The starting design was a 64-residue helical minibinder against a Nudix hydrolase domain-containing protein from Camelimonas. Its first two helices lay across a patch of target strands and a neighboring helix. All the complexes here were modeled, so both structures and binding outcomes are predictions rather than measurements.

Target sequence: MKRTEGSQVAALPYRRLVDGSLQIMLITSRETGRWVIPKGWPMKRRTASQAAAQEAFEEAGLRGRIGEQPLGAYGYVKRRKNGQLQQCTVTVYPLLVRGQEADWPEHGQRQCVWYAQDNAAAQVAEPELAEIIETLDERLLGALPRSRTRAQLPILGGDGGLRSIRDVTPLRSGKDPVAETADMAQD

Starting binder: MSLVEFLMRVVLEGDAESVAYHWEGYGLPPIVKNEEKARELKEKYKDDPEKLREFLEEAFEEAQ

Co-folded model of the target and the binder:
């Protein structure tokens, strides 16, 4: 059976509380109700990071600052109606969220919930995405452009913060949405 | 990792653009408004991490 392949981009929406703890916004997939992060296909007139930021706005109304260095990537397999499998690789960019608009294109079509970092990792089905969430600070630091005296700089993922996206066992984690934070009055 | 410790690592390990990016992104007081101020912060504290921690802690208290 021929397997098709796809390459997508995603924004990992996060915020940091004054005590240093991280929260991740997850959204429900419209098709399955599973907890995911905003993602979509590349856009011809945008960079990968800009496309990820646009998806976060369209799907969750999020405004913030998108990082240009990816945090990593995760894979998932989409099962088509005819039984065919599509292997998708999703490159993940950090979105430091400043707020959520009052209205946006997919408003009302998805739940959007802030989870504490460890709870967010427990909600997503993809093991590699859970790992990105669990190790977010190390990945943010590893993605820093380092001071160099030369024009050539490290690419993708920094010098040592990125792990192989194929080290994890593919597991499904079918979990119900969990509202860990009582309110979203962060503005 | 605490926000103070995270920002210390950004200041000490990253370039000036990264310092400004994270500083602005967290809405901290406008002490680090641009790369020039970020470079001044890095140079001032490059050999004294504990003074950098103290500075950042005071900046957060003022941001209340």
């Amino acid at each position: 059976m021929k397997r098709t392949e796809g390459s997508q981009v995603a924004a990992l929406p996060y915020r940091r509380l004054v005590d240093g703890s991280l929260q991740i916004m997850l959204i429900t997939s419209r098709e399955t109700g599973r907890w995911v992060i905003p993602k979509g296909w590349p856009m011809k007139r945008r960079t990968a990071s800009q496309a990820a930021a646009q998806e976060a706005f369209e799907e969750a109304g999020l405004r913030g600052r998108i990082g240009e260095q990816p945090l990593g990537a995760y894979g998932y397999v989409k099962r088509r109606k005819n039984g065919q499998l599509q292997q998708c690789t999703v490159t993940v960019y950090p979105l430091l969220v400043r707020g959520q608009e009052a209205d946006w294109p997919e408003h009302g079509q998805r739940q959007c919930v802030w989870y504490a970092q460890d709870n967010a990792a427990a909600q997503v089905a993809e093991p590699e995405l859970a790992e990105i969430i669990e190790t977010l600070d190390e990945r943010l630091l590893g993605a820093l452009p380092r001071s160099r005296t030369r024009a050539q700089l490290p690419i993708l993922g920094g010098d040592g913060g990125l792990r192989s996206i194929r080290d994890v066992t593919p597991l499904r984690s079918g979990k119900d949405p969990v509202a860990e934070t009582a309110d979203m009055a962060q503005d | 990792m605490s926000l103070v410790e995270f920002l210390m690592r950004v200041v000490l390990e990253g370039d000036a653009e990264s310092v400004a990016y994270h500083w602005e992104g967290y809405g901290l007081p406008p002490i680090v408004k641009n790369e020039e101020k970020a470079r001044e912060l890095k140079e001032k504290y490059k050999d004294d991490p504990e003074k950098l921690r103290e500075f950042l802690e005071e900046a957060f208290e003022e941001a209340q």

On binder helix 1, L3 rested against target R16, F6 against target R16, D137, L140 and L141, and R9 against target L141. Binder D15, in the following loop, touched target P145. On helix 2, Y21 lay over target R65 and G67 and hydrogen-bonded to the R65 backbone. Binder E24 formed a salt bridge with target R65 and a backbone hydrogen bond to R98, while binder Y26 hydrogen-bonded to target R16 and touched L96. Each mutant was compared with the parent sequence, meaning the best design up to that point.

S18I replaced a helix 2 serine that only grazed target L144. The predicted binding outlook was positive, and the mutant became the parent sequence. The binder shifted, and I18 settled against target L141, suggesting that a nonpolar side chain suited the spot beside that leucine.

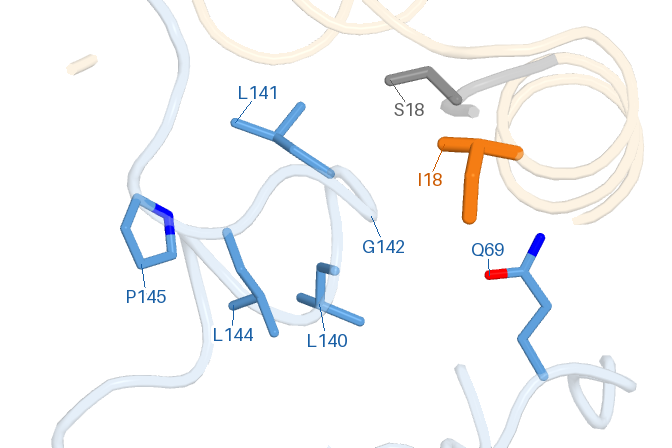
S18I is shown near target L141 and L144, with the old side chain in gray, the new one in orange and target residues in blue. These views use one predicted model apiece and draw its polar contacts as dashes; the description keeps to bonds found in a majority of the models.

L3I changed a helix 1 leucine that now touched target R16 and V18 and shared a backbone hydrogen bond with V18. Predicted binding strength was lower than for the parent sequence. In a shifted pose, I3 kept only target R16. Moving the side-chain branch closer to the backbone may have spoiled the fit against target V18 in this parent.

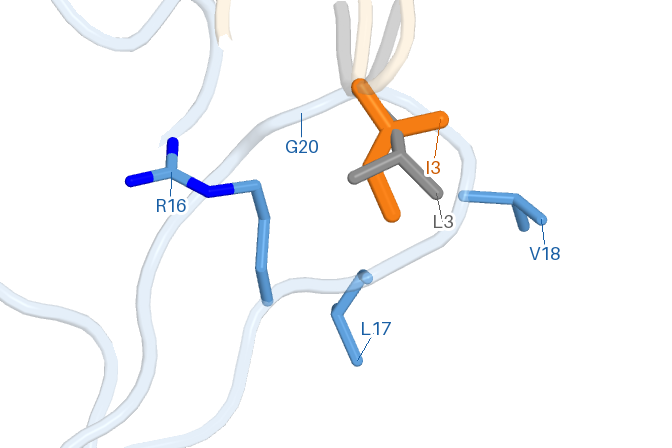
L3I is shown in an overlay with target R16, L17, V18 and G20.

I18D, H22E and E61R came together. On helix 2, I18 had touched target L141, and H22 had leaned on target L140 and hydrogen-bonded to its backbone. Binder E61, on helix 4, had no consistent contact. Looking at this trio, the computed verdict was strongly unfavorable. No reliable bound arrangement emerged. Two carboxylates facing leucines could be costly to strip of water, though the mutant did not separate the three effects.

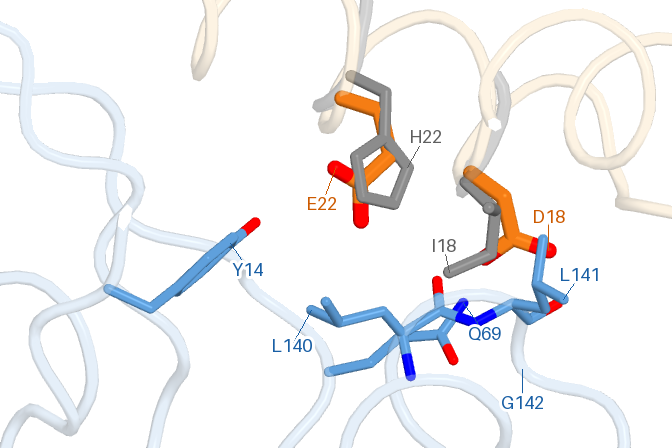
I18D and H22E are superimposed on the parent's pose near target Y14, L140 and L141.

F6W enlarged the helix 1 ring that sat among target R16, L140 and L141. This mutant was one to drop, with much weaker binding predicted. The binder could not be placed with confidence, perhaps because the indole was too bulky for a space that accommodated phenylalanine.

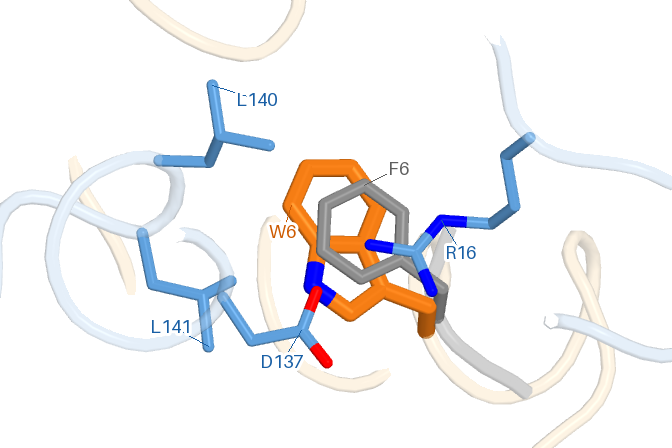
F6W is superimposed on the parent's pose among target R16, D137, L140 and L141.

L3N and R53W altered the leucine contacting target R16 and V18, plus a helix 4 arginine with no regular target partner. The modeled binding outlook was negative. The binder docked differently, with N3 just brushing target D19 and G20, and W53 against target L162. Losing nonpolar contact with target R16 could have mattered, but so could the new tryptophan favoring another surface.

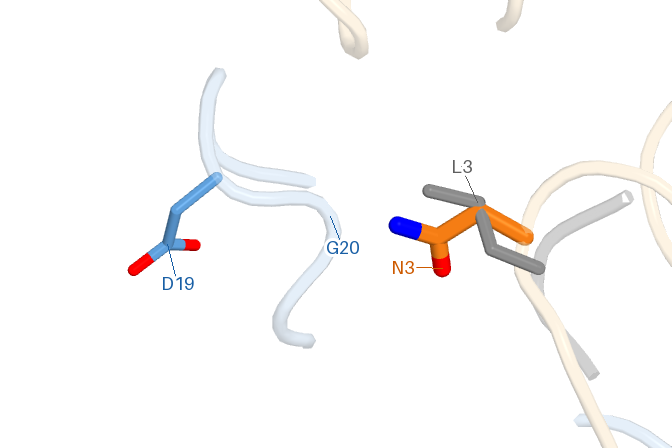
L3N is shown in an overlay beside target D19 and G20.

H22E and E61R were paired with binder I18 left in place, changing the histidine bonded to target L140 and the helix 4 glutamate that lacked a steady contact. Computed binding strength fell far below the parent's. The pose changed, E22 lay against target L96, and R61 found no lasting partner. I18D was therefore unnecessary for a large loss. H22E was the likelier cause, since a charged glutamate cannot donate a hydrogen bond to a backbone carbonyl as histidine can, but it was not tested alone.

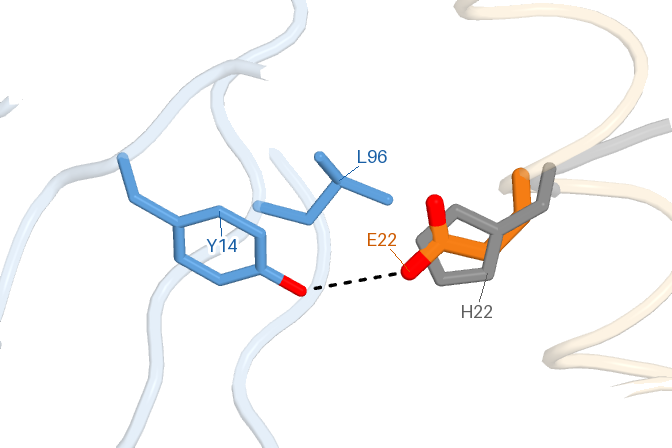
H22E is shown in an overlay with target Y14 and L96.

L3I, D15T and I18A spanned helix 1, the loop and helix 2. Binder L3 had contacted target R16 and V18, D15 had no stable contact in this parent, and I18 had touched target L141. For this combination, the predicted verdict was favorable, and all three mutations entered the parent sequence.

The pose shifted so that T15 made a backbone-to-backbone hydrogen bond with target L141 and rested on G142. Binder A18 still reached target L141, and I3 touched target R16. Elsewhere on the binder, Y21 regained its hydrogen bond to the target R65 backbone and Y26 its bond to target R16, while F6 lost target L141. A neutral loop residue and a smaller side chain at 18 may have let the binder sit closer to the end of the target helix. L3I had been unfavorable alone, which pointed toward the other two mutations without isolating either.

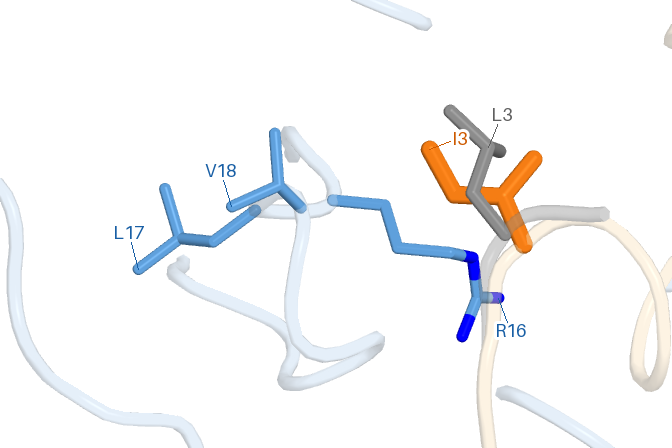
L3I is shown beside target R16, L17 and V18.

I3A, T15D and A18D revisited those positions, where I3 touched target R16, T15 engaged target L141 and G142, and A18 met target L141. The mutant was discarded, as it was predicted to bind far worse. After a shift in pose, A3 only skimmed target V18, D19 and G20, D15 grazed target P145, and D18 lay against target L144. Binder Y21 lost target Y14, I66 and G67. New contacts from binder M1 and F6 to target L141, and from binder L12 to target R146, did not compensate. The two aspartates may have been poorly tolerated near the target's leucines, with the shortened residue 3 possibly adding to the cost.

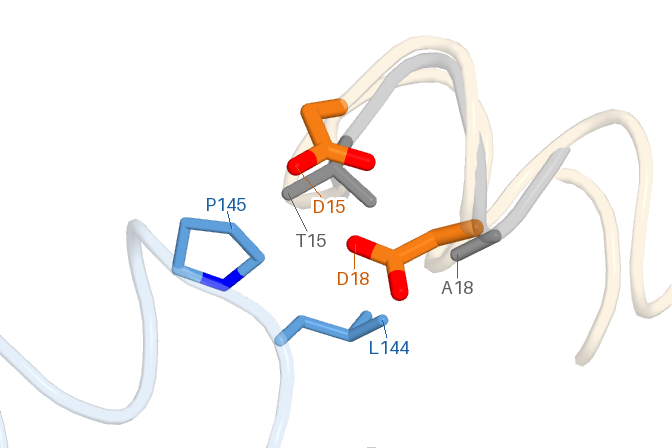
T15D and A18D are shown in an overlay with target L144 and P145.

T15D and H22E replaced two binder residues that hydrogen-bonded to the target backbone, at L141 and L140 respectively. The predicted outlook was strongly negative. In a different pose, both bonds were gone, with D15 on target P145 and E22 scarcely reaching target Y14. A helix's C-terminal end exposes carbonyl oxygens, so acidic groups were plausibly unwelcome at this part of the target.

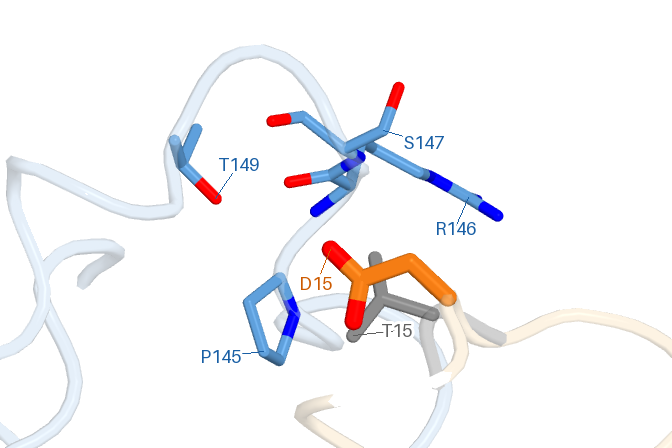
T15D is shown in an overlay with target P145, R146, S147 and T149.

A18F and Y26V changed two helix 2 residues, the alanine against target L141 and the tyrosine that touched target L96 and hydrogen-bonded to R16. Modeled binding strength was much lower than for the parent sequence. The binder shifted, putting F18 against target R65, L144 and P145, while V26 touched only target R16, without the hydrogen bond. Binder T15 lost target L141 and G142, and Y21 lost target I66, although the binder's N-terminal region picked up contacts. The large ring may have displaced the loop, but its effect could not be separated from removal of the tyrosine.

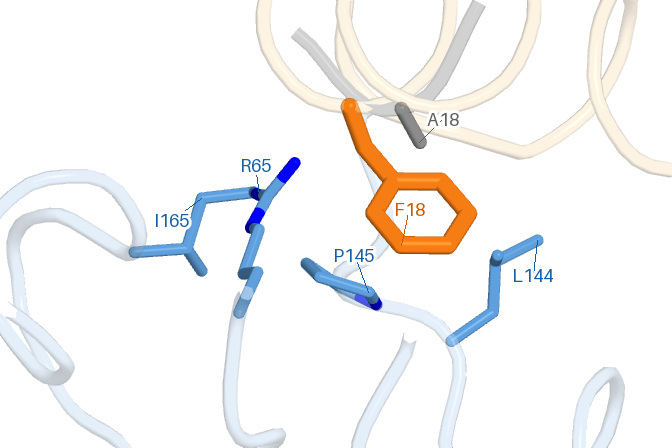
A18F is shown in an overlay with target R65, L144, P145 and I165.

F6W and H22P altered the phenylalanine now lying on target R16, D137 and L140, and the histidine bonded to target L140. Looking at the pair, the modeled verdict was very unfavorable. There was no trustworthy pose to inspect. F6W alone had done similar damage in an earlier parent, and proline, which lacks a backbone NH, could also have distorted helix 2.

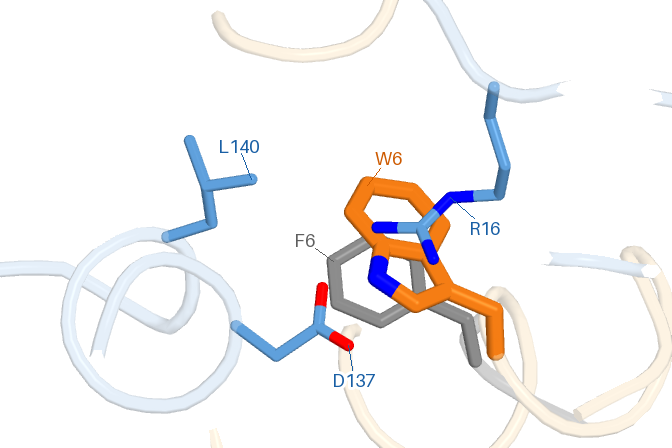
F6W is superimposed on the parent's pose beside target R16, D137 and L140.

F6R and E17R replaced that same phenylalanine and a helix 2 glutamate hydrogen-bonded to both the side chain and backbone of target Q69. This one was dropped, with far poorer binding expected. The model gave no dependable placement. An arginine at binder position 6 would have put positive charge beside target R16 and removed a ring from L140, though E17R may also have contributed.

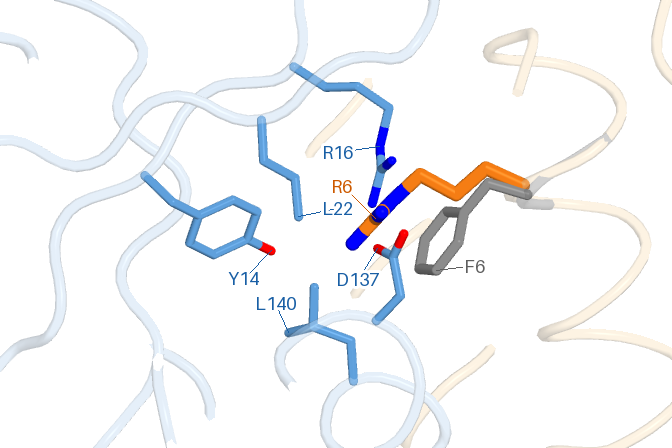
F6R is superimposed on the parent's pose among target Y14, R16, L22, D137 and L140.

H22R and E24Y changed the histidine on target L140 and the helix 2 glutamate paired with target R65. The computed binding outlook was sharply negative, and the binder's position became uncertain. Tyrosine could not preserve the salt bridge, and arginine may have been too long to reproduce the histidine's hydrogen bond. Either could have accounted for the loss.

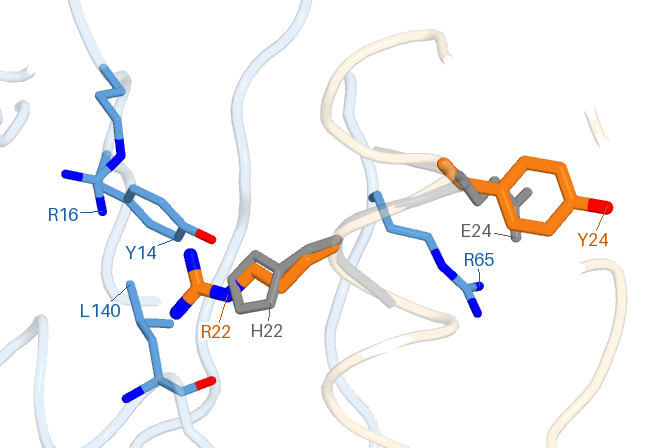
H22R and E24Y are superimposed on the parent's pose with target Y14, R16, R65 and L140.

M1E, E24D and Y26V involved the binder's N-terminal methionine, which brushed target D19, G20 and D137, its salt bridge to target R65, and its tyrosine on target R16 and L96. Predicted binding strength was far below the parent's. No convincing complex resulted. Possible causes included repulsion between E1 and the target aspartates, the shorter reach of D24 and the missing tyrosine ring.

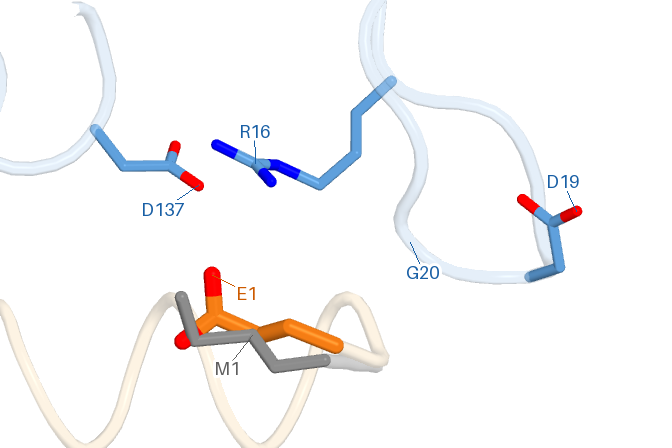
M1E is superimposed on the parent's pose near target R16, D19, G20 and D137.

Y21D replaced a helix 2 tyrosine nestled among target Y14, R65, I66, G67 and P94, with hydrogen bonds to Y14 and the backbones of R65, P94 and L96. For this single mutation, the predicted verdict was heavily unfavorable. The binder adopted another pose, in which D21 contacted only target R65, forming a salt bridge. That charge pair apparently could not replace a ring that both covered the surface and bonded to it.

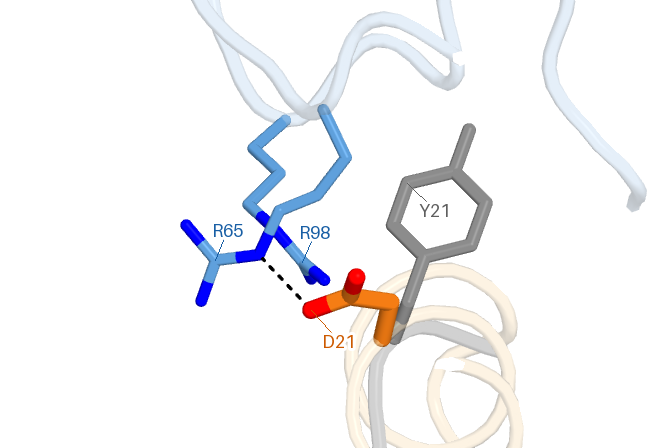
Y21D is shown in an overlay with target R65 and R98.

I3L restored the original leucine where isoleucine touched target R16. The prediction was essentially no gain and no loss, so the parent sequence kept I3. Binder L3 also touched target R16, without recovering the earlier contact with target V18, which may explain why leucine no longer had an advantage. Binder Y21 lost its bonds to the target R65 and P94 backbones, and Y26 its bond to target R16, suggesting that those bonds were dispensable.

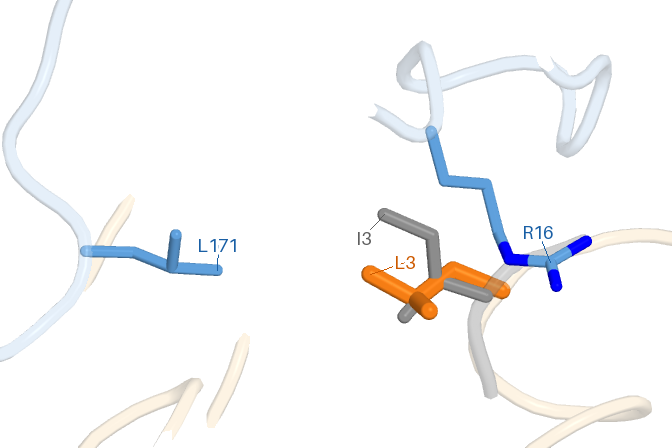
I3L is shown in an overlay with target R16 and L171.

F6H put a smaller, more polar ring in place of the phenylalanine on target R16, D137 and L140. The predicted binding outlook was negative. H6 touched and hydrogen-bonded to target R16 but no longer rested on D137 or L140. Binder H22 also lost its bond to target L140, and Y21 its bonds to target R65 and P94. The new polar contact seemed a poor trade for phenylalanine's nonpolar fit.

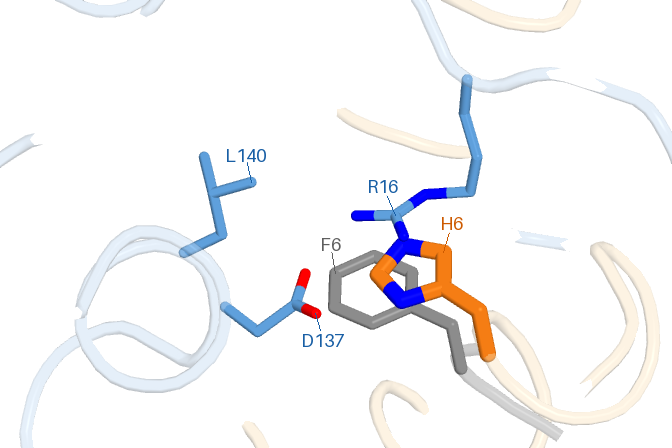
F6H is shown with target R16, D137 and L140.

I3L and E17W changed the isoleucine on target R16 and the glutamate bonded to target Q69. Predicted binding strength was higher than for the parent sequence, and both mutations were kept. L3 stayed on target R16, while W17 spread over target G67, Q69 and G142 and hydrogen-bonded to E68. Binder T15 added a bond to the target L141 backbone, and Y21 gave up those to target R65 and P94. Because I3L alone had been neutral, E17W was the likely source of the gain, probably because its broad indole bridged two target loops.

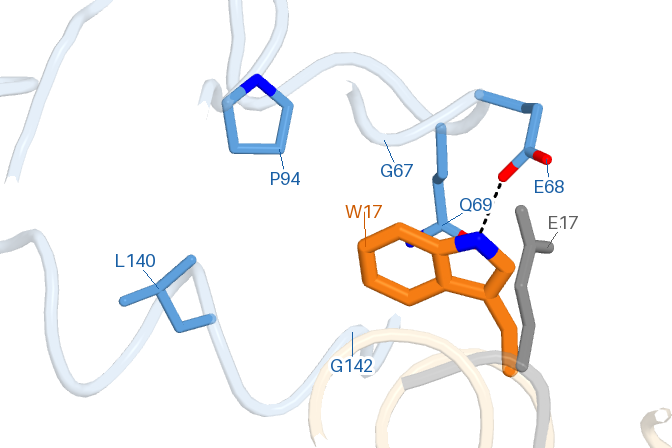
E17W is shown among target G67, E68, Q69, P94, L140 and G142.

That mutant was the best design overall, with a confidently modeled interface and much better predicted binding than the starting design. Its net changes were D15T, E17W and S18A.

Final binder: MSLVEFLMRVVLEGTAWAVAYHWEGYGLPPIVKNEEKARELKEKYKDDPEKLREFLEEAFEEAQ

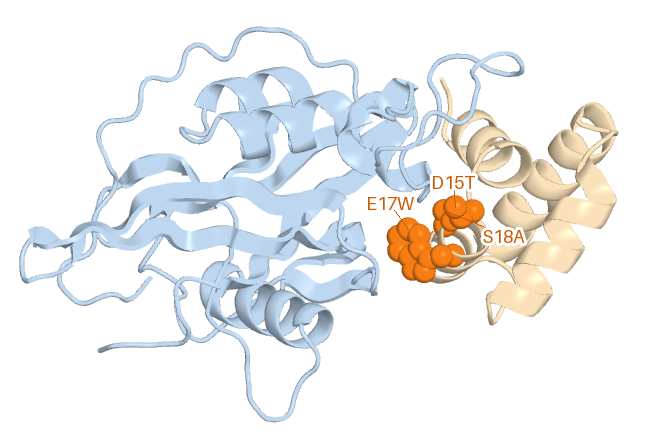
The whole final complex is shown with the target in pale blue, the binder in pale orange and side chains that differ from the start as orange spheres.

For this target, the predictions favored two aromatic anchors on the binder, each supported by single mutations: F6 against target R16, D137 and L140, and Y21 among target Y14, R65, I66, G67 and P94. They also favored tryptophan at binder position 17 to span target Q69 and G142, and leucine or, depending on the pose, isoleucine at position 3 against target R16. Less directly, the combined mutations supported a neutral threonine at 15 and a small nonpolar residue at 18 beside target L141, H22 bonded to the target L140 backbone, E24 paired with target R65, and Y26 over target L96.

The predictions argued against bulkier or more polar replacements for binder F6, against trading Y21 for a salt bridge, and against combinations placing acids at binder positions 15, 18 or 22. Around target L140 and L141, they preferred close nonpolar contact and hydrogen bonds to the backbone.